The target is a universal stress protein from Betaproteobacteria.

Target sequence: MFKRFLIPTDGSERSLKTAQAALALAKESEATVHVVSVYDPVPVTMMAEYPLPTMNDYQDVLKAQAQKAVDSVKALADADQIACATTVMSSGLTYQAIIDAAKAHHCDLIVMASHGRRGIGAMLLGSETQKVLTHSDIPVLVYR

Starting binder sequence: SITIIEAAEELYERADRFRNPDEERVVEYPVSEKGNWRLNLPAPGDLVVEADLETTPDGTLRLSARLRPRPR

A model of the two together, with the target as the first chain:
């Protein structure tokens, strides 16, 4: 029974359109939502070449962008009176972080974008959406 | 009428009843919400039930579900 949706977002127009569509479904079904944004930490090899304070400033920018992304979706949920919580995560494995967040927050559905372009007779999927489909035991609903 | 989530819930509750890789179920419902979605439901044996949920121009939901290998 689908009563708690995990909605990943990276702040892109595609993910925000998907989040809007997911919120419409949640409103109609009286579901609650958890919004997650995952930012990729600086690769270990780059950290070794750069002073830690410079890399911390860069990671703070990435974290702030991820926070802005979840805040944008939360504002949409609040406007429709949908119960919504948000989480920002740091991980080099975005798909795994999405699955882990769904488990940690007791979500029974993950709602994701396709990567946008429809071929004739085929859906084109982004790499993270494909990886979530490959590895998730939680049902996944993909916005086409 | 039925919602997209109600259709997805019905499939979820029946996902373990798909037995044949070529098995397909096609139904149409009046719907309250438009959209085009694909649902992936885990199934036994490294399989998924893959369903297309498509709103037709006349406001019905066309659902077509099939058993497939899990995506790679």
């Amino acid at each position: 029974m689908f009563k708690r949706f995990l909605i990943p977002t990276d702040g892109s127009e595609r993910s925000l359109k998907t989040a809007q569509a997911a919120l419409a479904l949640a409103k109609e079904s009286e579901a609650t939502v958890h919004v997650v944004s995952v930012y990729d930490p600086v690769p270990v090899t780059m950290m070794a070449e750069y002073p830690l304070p410079t890399m911390n400033d860069y990671q703070d920018v990435l974290k702030a962008q991820a926070q802005k992304a979840v805040d944008s979706v939360k504002a949409l949920a609040d406007a429709d009176q949908i119960a919504c919580a948000t989480t920002v995560m740091s991980s080099g494995l975005t798909y795994q972080a999405i699955i882990d967040a769904a488990k940690a927050h007791h979500c029974d559905l993950i709602v994701m974008a396709s990567h946008g372009r429809r071929g004739i007779g085929a859906m084109l999927l982004g790499s993270e959406t494909q990886k979530v489909l490959t590895h998730s035991d939680i049902p996944v609903l993909v916005y086409r | 009428s039925i919602t997209i989530i109600e259709a997805a819930e019905e499939l979820y509750e029946r996902a373990d009843r798909f037995r044949n890789p070529d098995e397909e179920r096609v139904v149409e419902y009046p719907v309250s919400e438009k959209g085009n979605w694909r649902l992936n439901l885990p199934a036994p044996g490294d399989l998924v039930v893959e369903a297309d949920l498509e709103t037709t121009p006349d406001g019905t939901l066309r659902l077509s579900a099939r058993l497939r290998p899990r995506p790679r």

The structures and binding effects described here may be plausible, but all are computed and none is measured.

## Trial 1: Positions 4 and 52

Mutating the binder from I to F at position 4 and D to E at position 52 leaves computed binding about level with the baseline, the best design so far. In the binder's first helix, F4 keeps the contact with target L25 and also reaches L141, although binder I5 loses target F5. E52 preserves the salt bridge to target R144. The starting design remains the baseline.

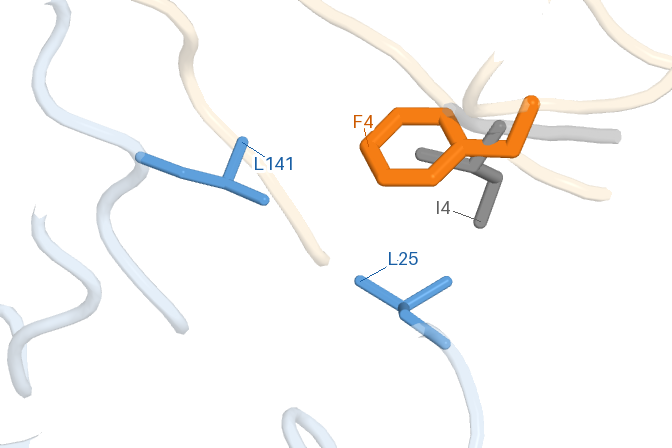
I to F at position 4 near target L25 and L141, with the old side chain gray, the new one orange and target residues blue. Here and below, any dashes link polar atoms that lie close in one sampled model; some don't hold up in repeat predictions, and the text doesn't count them.

## Trial 2: Positions 36 and 40

With N to D at position 36 and N to P at position 40, the modelled interaction gets much weaker. Both positions lie in the binder's second strand, whose backbone hydrogen-bonds to target R144 and V140. The variant cannot be placed reliably. Proline lacks an amide hydrogen and may disrupt this pairing, though D36 could also contribute.

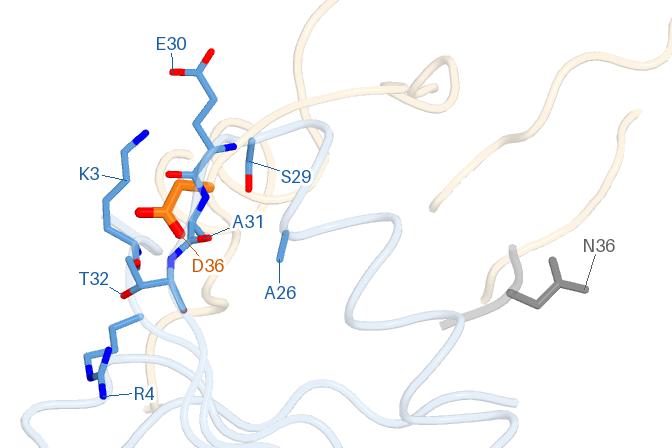
N to D at position 36, overlaid on the earlier pose, with target residues including K3, R4 and E30.

## Trial 3: Positions 32 and 39

S to N at position 32 and L to Y at position 39 are together expected to hurt badly. In the baseline, the loop residue S32 hydrogen-bonds to target E28, and L39 rests against target L141. No dependable complex emerges, so crowding by the larger tyrosine is only a possible cause.

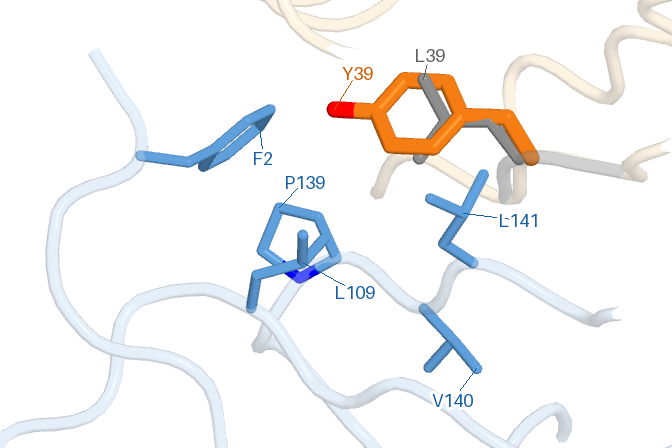
L to Y at position 39, with target F2, L109 and L141.

## Trial 4: Positions 5 and 33

The variant with I to L at position 5 and E to R at position 33 scores below the baseline. R33 turns a like-charge approach to target E28 into a salt bridge, while L5 trades target S29 for F2. However, binder Y12 shifts from target F2 and P139 to M1, and binder E9 loses its hydrogen bond to the F2 backbone. Disturbed helix packing may outweigh the better charge match.

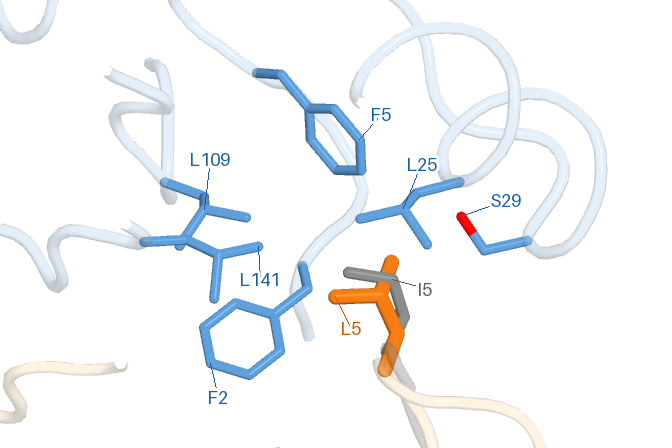
I to L at position 5, with target F2, F5, L25 and S29.

## Trial 5: Positions 5 and 39

Computed binding drops sharply with I to W at position 5 and L to V at position 39. I5 normally meets target F5, L25 and S29, and L39 meets L141, but the variant's placement is uncertain. Tryptophan may be too bulky, or valine too short, for this largely nonpolar surface.

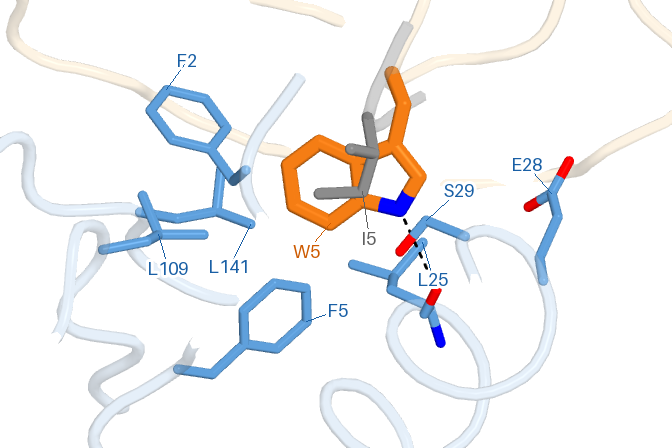
I to W at position 5, with target F2, F5, L25 and S29.

## Trial 6: Positions 5 and 37

Combining I to F at position 5 with W to R at position 37 makes the modelled interaction far weaker, and leaves no trustworthy pose. In the baseline, W37 covers target A21, L25, V111, L141, V142 and Y143. Burying a charge there would probably be costly, although the ring at position 5 may also fit poorly.

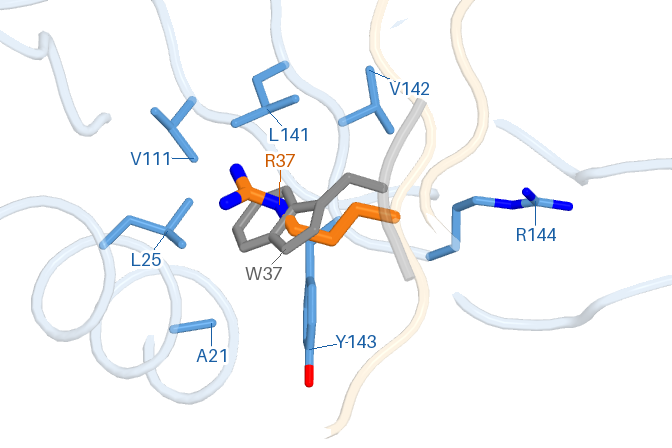
W to R at position 37, overlaid on the earlier pose, with target L25, L141 and Y143.

## Trial 7: Positions 41 and 52

L to V at position 41, paired with D to Y at position 52, lowers computed binding. The shorter V41 only grazes target P139, which leucine contacted fully. Y52 gives up the salt bridge to target R144 and finds no lasting partner. Either loss could account for the decline.

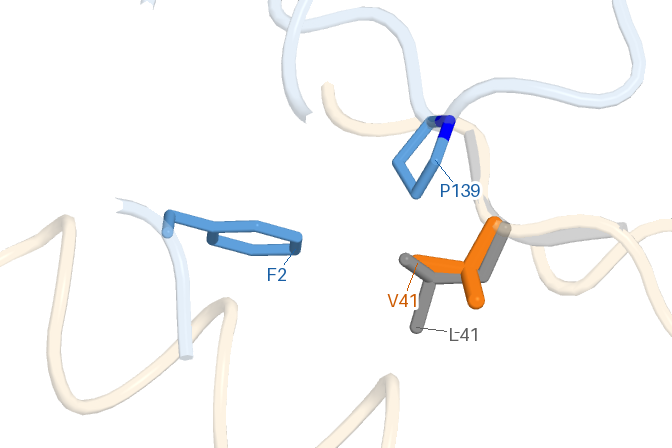
L to V at position 41, with target F2 and P139.

## Trial 8: Positions 33 and 40

With E to S at position 33 and N to V at position 40, the modelled interaction gets much stronger. S33 removes a negative charge beside target E28 and hydrogen-bonds to it, replacing the bond from binder S32. V40 keeps the backbone bond to target V140 and the contact with L133, now through a nonpolar side chain that favors strands. Binder R38 also no longer crowds the like-charged target R144. The mutations' shares cannot be separated, and both enter the new baseline.

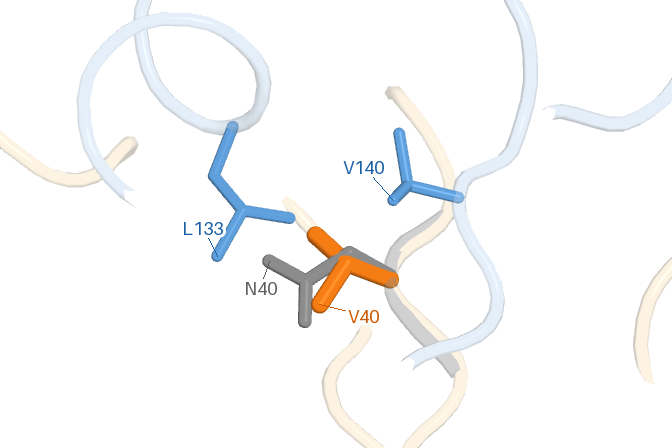
N to V at position 40, with target L133 and V140.

## Trial 9: Positions 5 and 71

I to E at position 5 and P to S at position 71 are expected to hurt considerably. E5 abandons target F5 and L25, retains S29 and brings a negative charge close to E28. In the binder's tail, S71 loses the proline's hold on the target, including a backbone hydrogen bond to T134. Both ends of the interface appear to suffer.

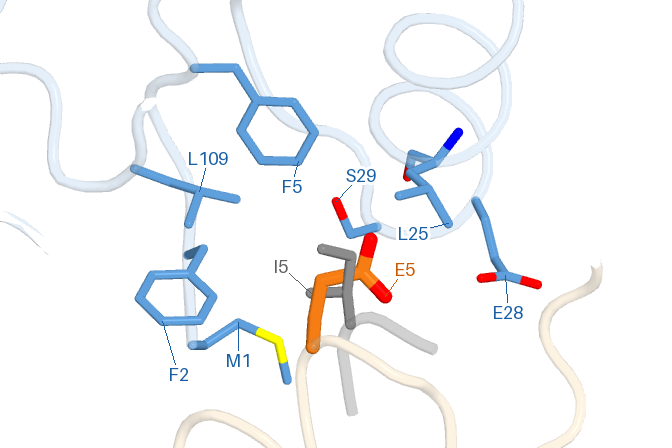
I to E at position 5, with target F5, L25, E28 and S29.

## Trial 10: Positions 36 and 37

Computed binding goes down after N to W at position 36 and W to M at position 37. W36 keeps its backbone bond to target R144 and adds a contact with R117. M37 touches target L25, L141 and Y143 but no longer A21, V111 or V142, and the bond from binder S33 to target E28 disappears. A flexible chain may fill this site less well than a ring.

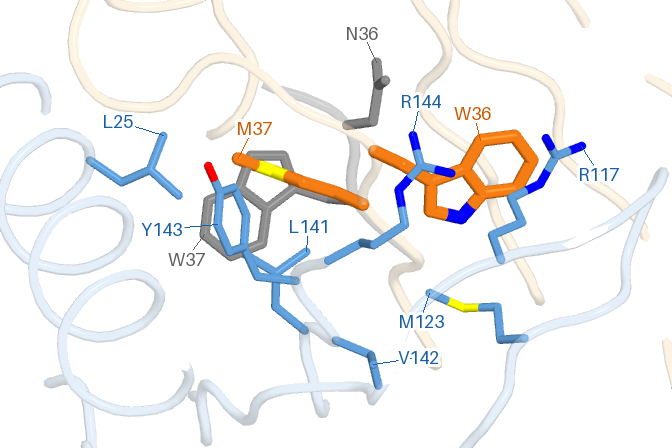
N to W at position 36 and W to M at position 37, with target L25, R117, Y143 and R144.

## Trial 11: Positions 27 and 37

The variant with V to R at position 27 and W to F at position 37 scores above the baseline. Position 27, in the binder's first strand, makes no persistent target contact before or after. F37 meets target L25, L141 and Y143, just as methionine did, so the contacts alone do not explain the gain. A compact, rigid ring may fit better, or R27 may act indirectly. Both mutations are carried forward.

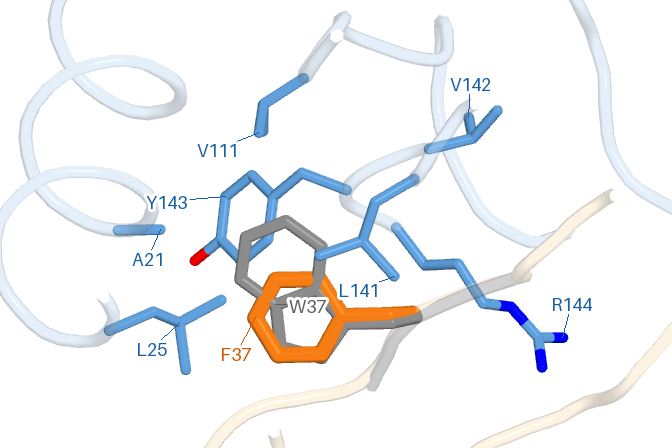
W to F at position 37, with target L25, L141 and Y143.

## Trial 12: Positions 40 and 42

V to P at position 40 together with P to G at position 42 greatly weakens the modelled interaction. V40 had paired with the backbone of target V140, and P42 had leaned against P139. As with the earlier proline at position 40, no reliable complex forms, which suggests that strand pairing is disrupted. Glycine may loosen the strand further.

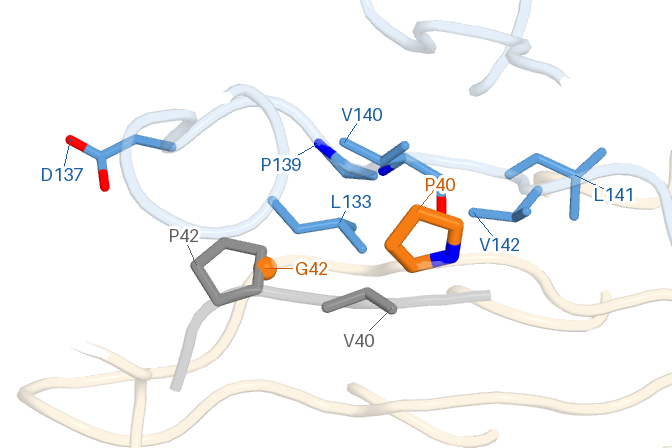
V to P at position 40 and P to G at position 42, overlaid on the earlier pose, with target L133, P139 and V140.

## Trial 13: Positions 9 and 36

With E to I at position 9 and N to P at position 36, computed binding falls steeply. Yet I9 still touches target M1 and F2, and P36 retains both the contact and a backbone bond with target R144. The contacts do not explain the loss, though proline might strain the strand.

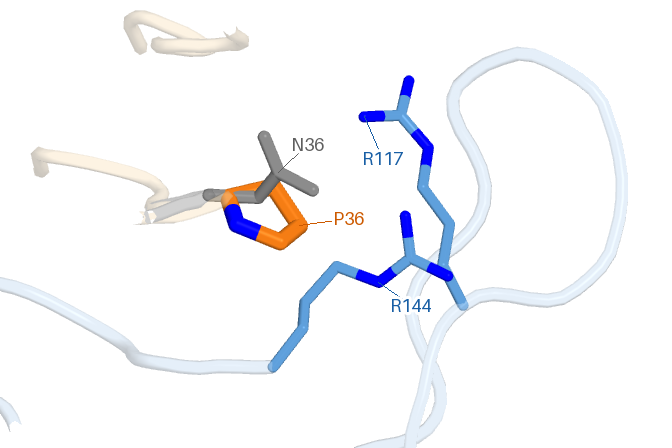
N to P at position 36, with target R117 and R144.

## Trial 14: Positions 33 and 70

S to N at position 33 and R to N at position 70 are expected to hurt. N33 still hydrogen-bonds to target E28. N70, however, merely brushes target T134, whereas arginine bonded to the backbones of T134 and S136 and formed a salt bridge with D137. Binder P71 also loses its bond to T134, making the loosened tail the likelier cause.

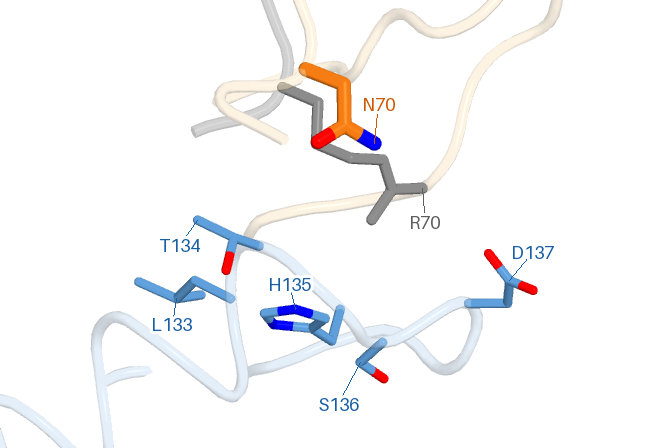
R to N at position 70, with target T134, S136 and D137.

## Trial 15: Positions 9 and 38

Computed binding is essentially unchanged by E to N at position 9 and R to Y at position 38. N9 stays against target M1 and F2 and adds a hydrogen bond to the M1 backbone. Y38 trades a bond to target G121 for packing against V142, keeping the M123 contact and the strand pairing. These exchanges may cancel, and the baseline stands.

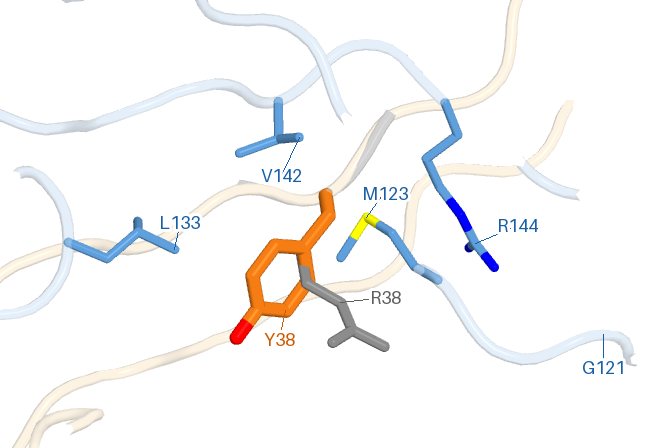
R to Y at position 38, with target G121, M123 and V142.

## Trial 16: Positions 3 and 40

The design carrying T to N at position 3 and V to R at position 40 scores far below the baseline. N3 largely loses threonine's contact with target E28. R40 keeps its contacts with target L133 and V140, but binder P71 loses its bond to T134. A long, charged side chain may suit L133 poorly and unsettle the nearby tail.

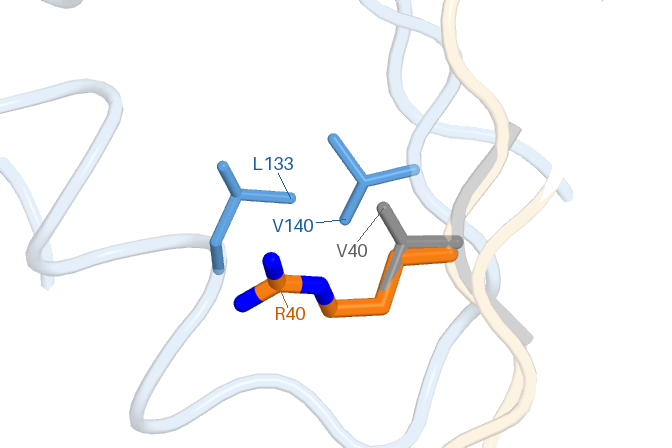
V to R at position 40, with target L133 and V140.

## Trial 17: Positions 32 and 37

The modelled interaction becomes much weaker with S to Y at position 32 and F to Q at position 37, and the pose is unresolved. S32 had only skimmed target E28, whereas F37 lay against L25, L141 and Y143. As with arginine, a polar residue at position 37 probably mismatches this patch, though Y32 may contribute.

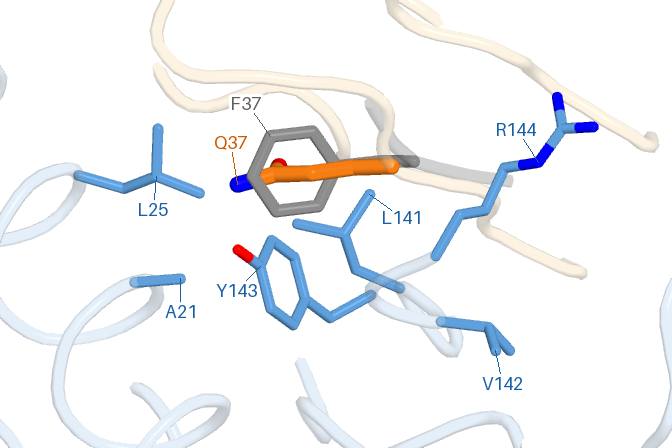
F to Q at position 37, overlaid on the earlier pose, with target L25, L141 and Y143.

## Trial 18: Positions 1 and 72

S to Q at position 1 and R to Q at position 72 make little difference to computed binding. The binder's first residue has no stable target contact in either form, and its last has only glancing ones, with Q130 and T134 before and T134 after. Neither mutation is kept.

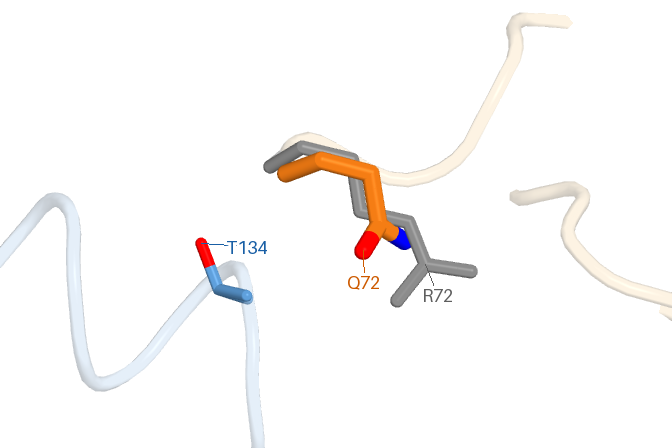
R to Q at position 72, with target T134.

## What the target favors

The best design is that of trial 11, which carries R27, S33, F37 and V40 and is predicted to bind far better than the starting design.

Final binder sequence: SITIIEAAEELYERADRFRNPDEERVREYPVSSKGNFRLVLPAPGDLVVEADLETTPDGTLRLSARLRPRPR

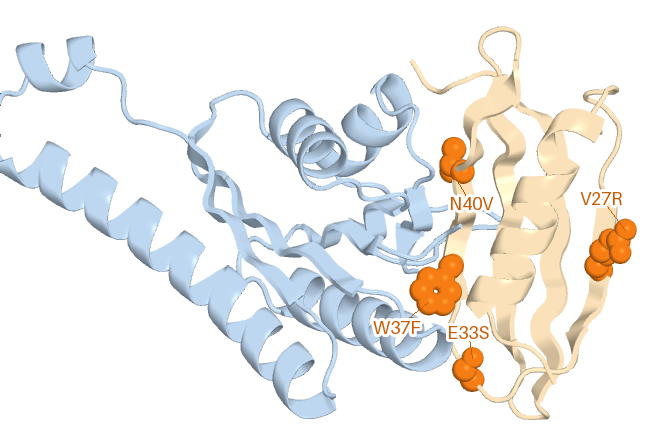
The final complex, with the target pale blue, the binder pale orange and side chains that differ from the start as orange spheres.

Because mutations came in pairs, preferences at single positions are inferences. The predictions favor a binder strand, positions 36 to 42, paired with the backbone of target V140, V142 and R144. It does best with an aromatic ring at position 37 against target L25, L141 and Y143, a small nonpolar residue at position 40 beside L133, and leucines retained at positions 39 and 41.

Around this strand, the predictions favor isoleucine at binder position 5 against target F2, F5 and L25, and a small, neutral hydrogen-bond donor at position 33 facing E28. They also favor acidic residues at positions 52 and 54 beside target R144, and arginine at position 70 reaching T134, S136 and D137. The binder's terminal residues appear tolerant. The changes to avoid are proline at position 36 or 40, bulk or charge at position 5 or 40, and polar side chains at position 37.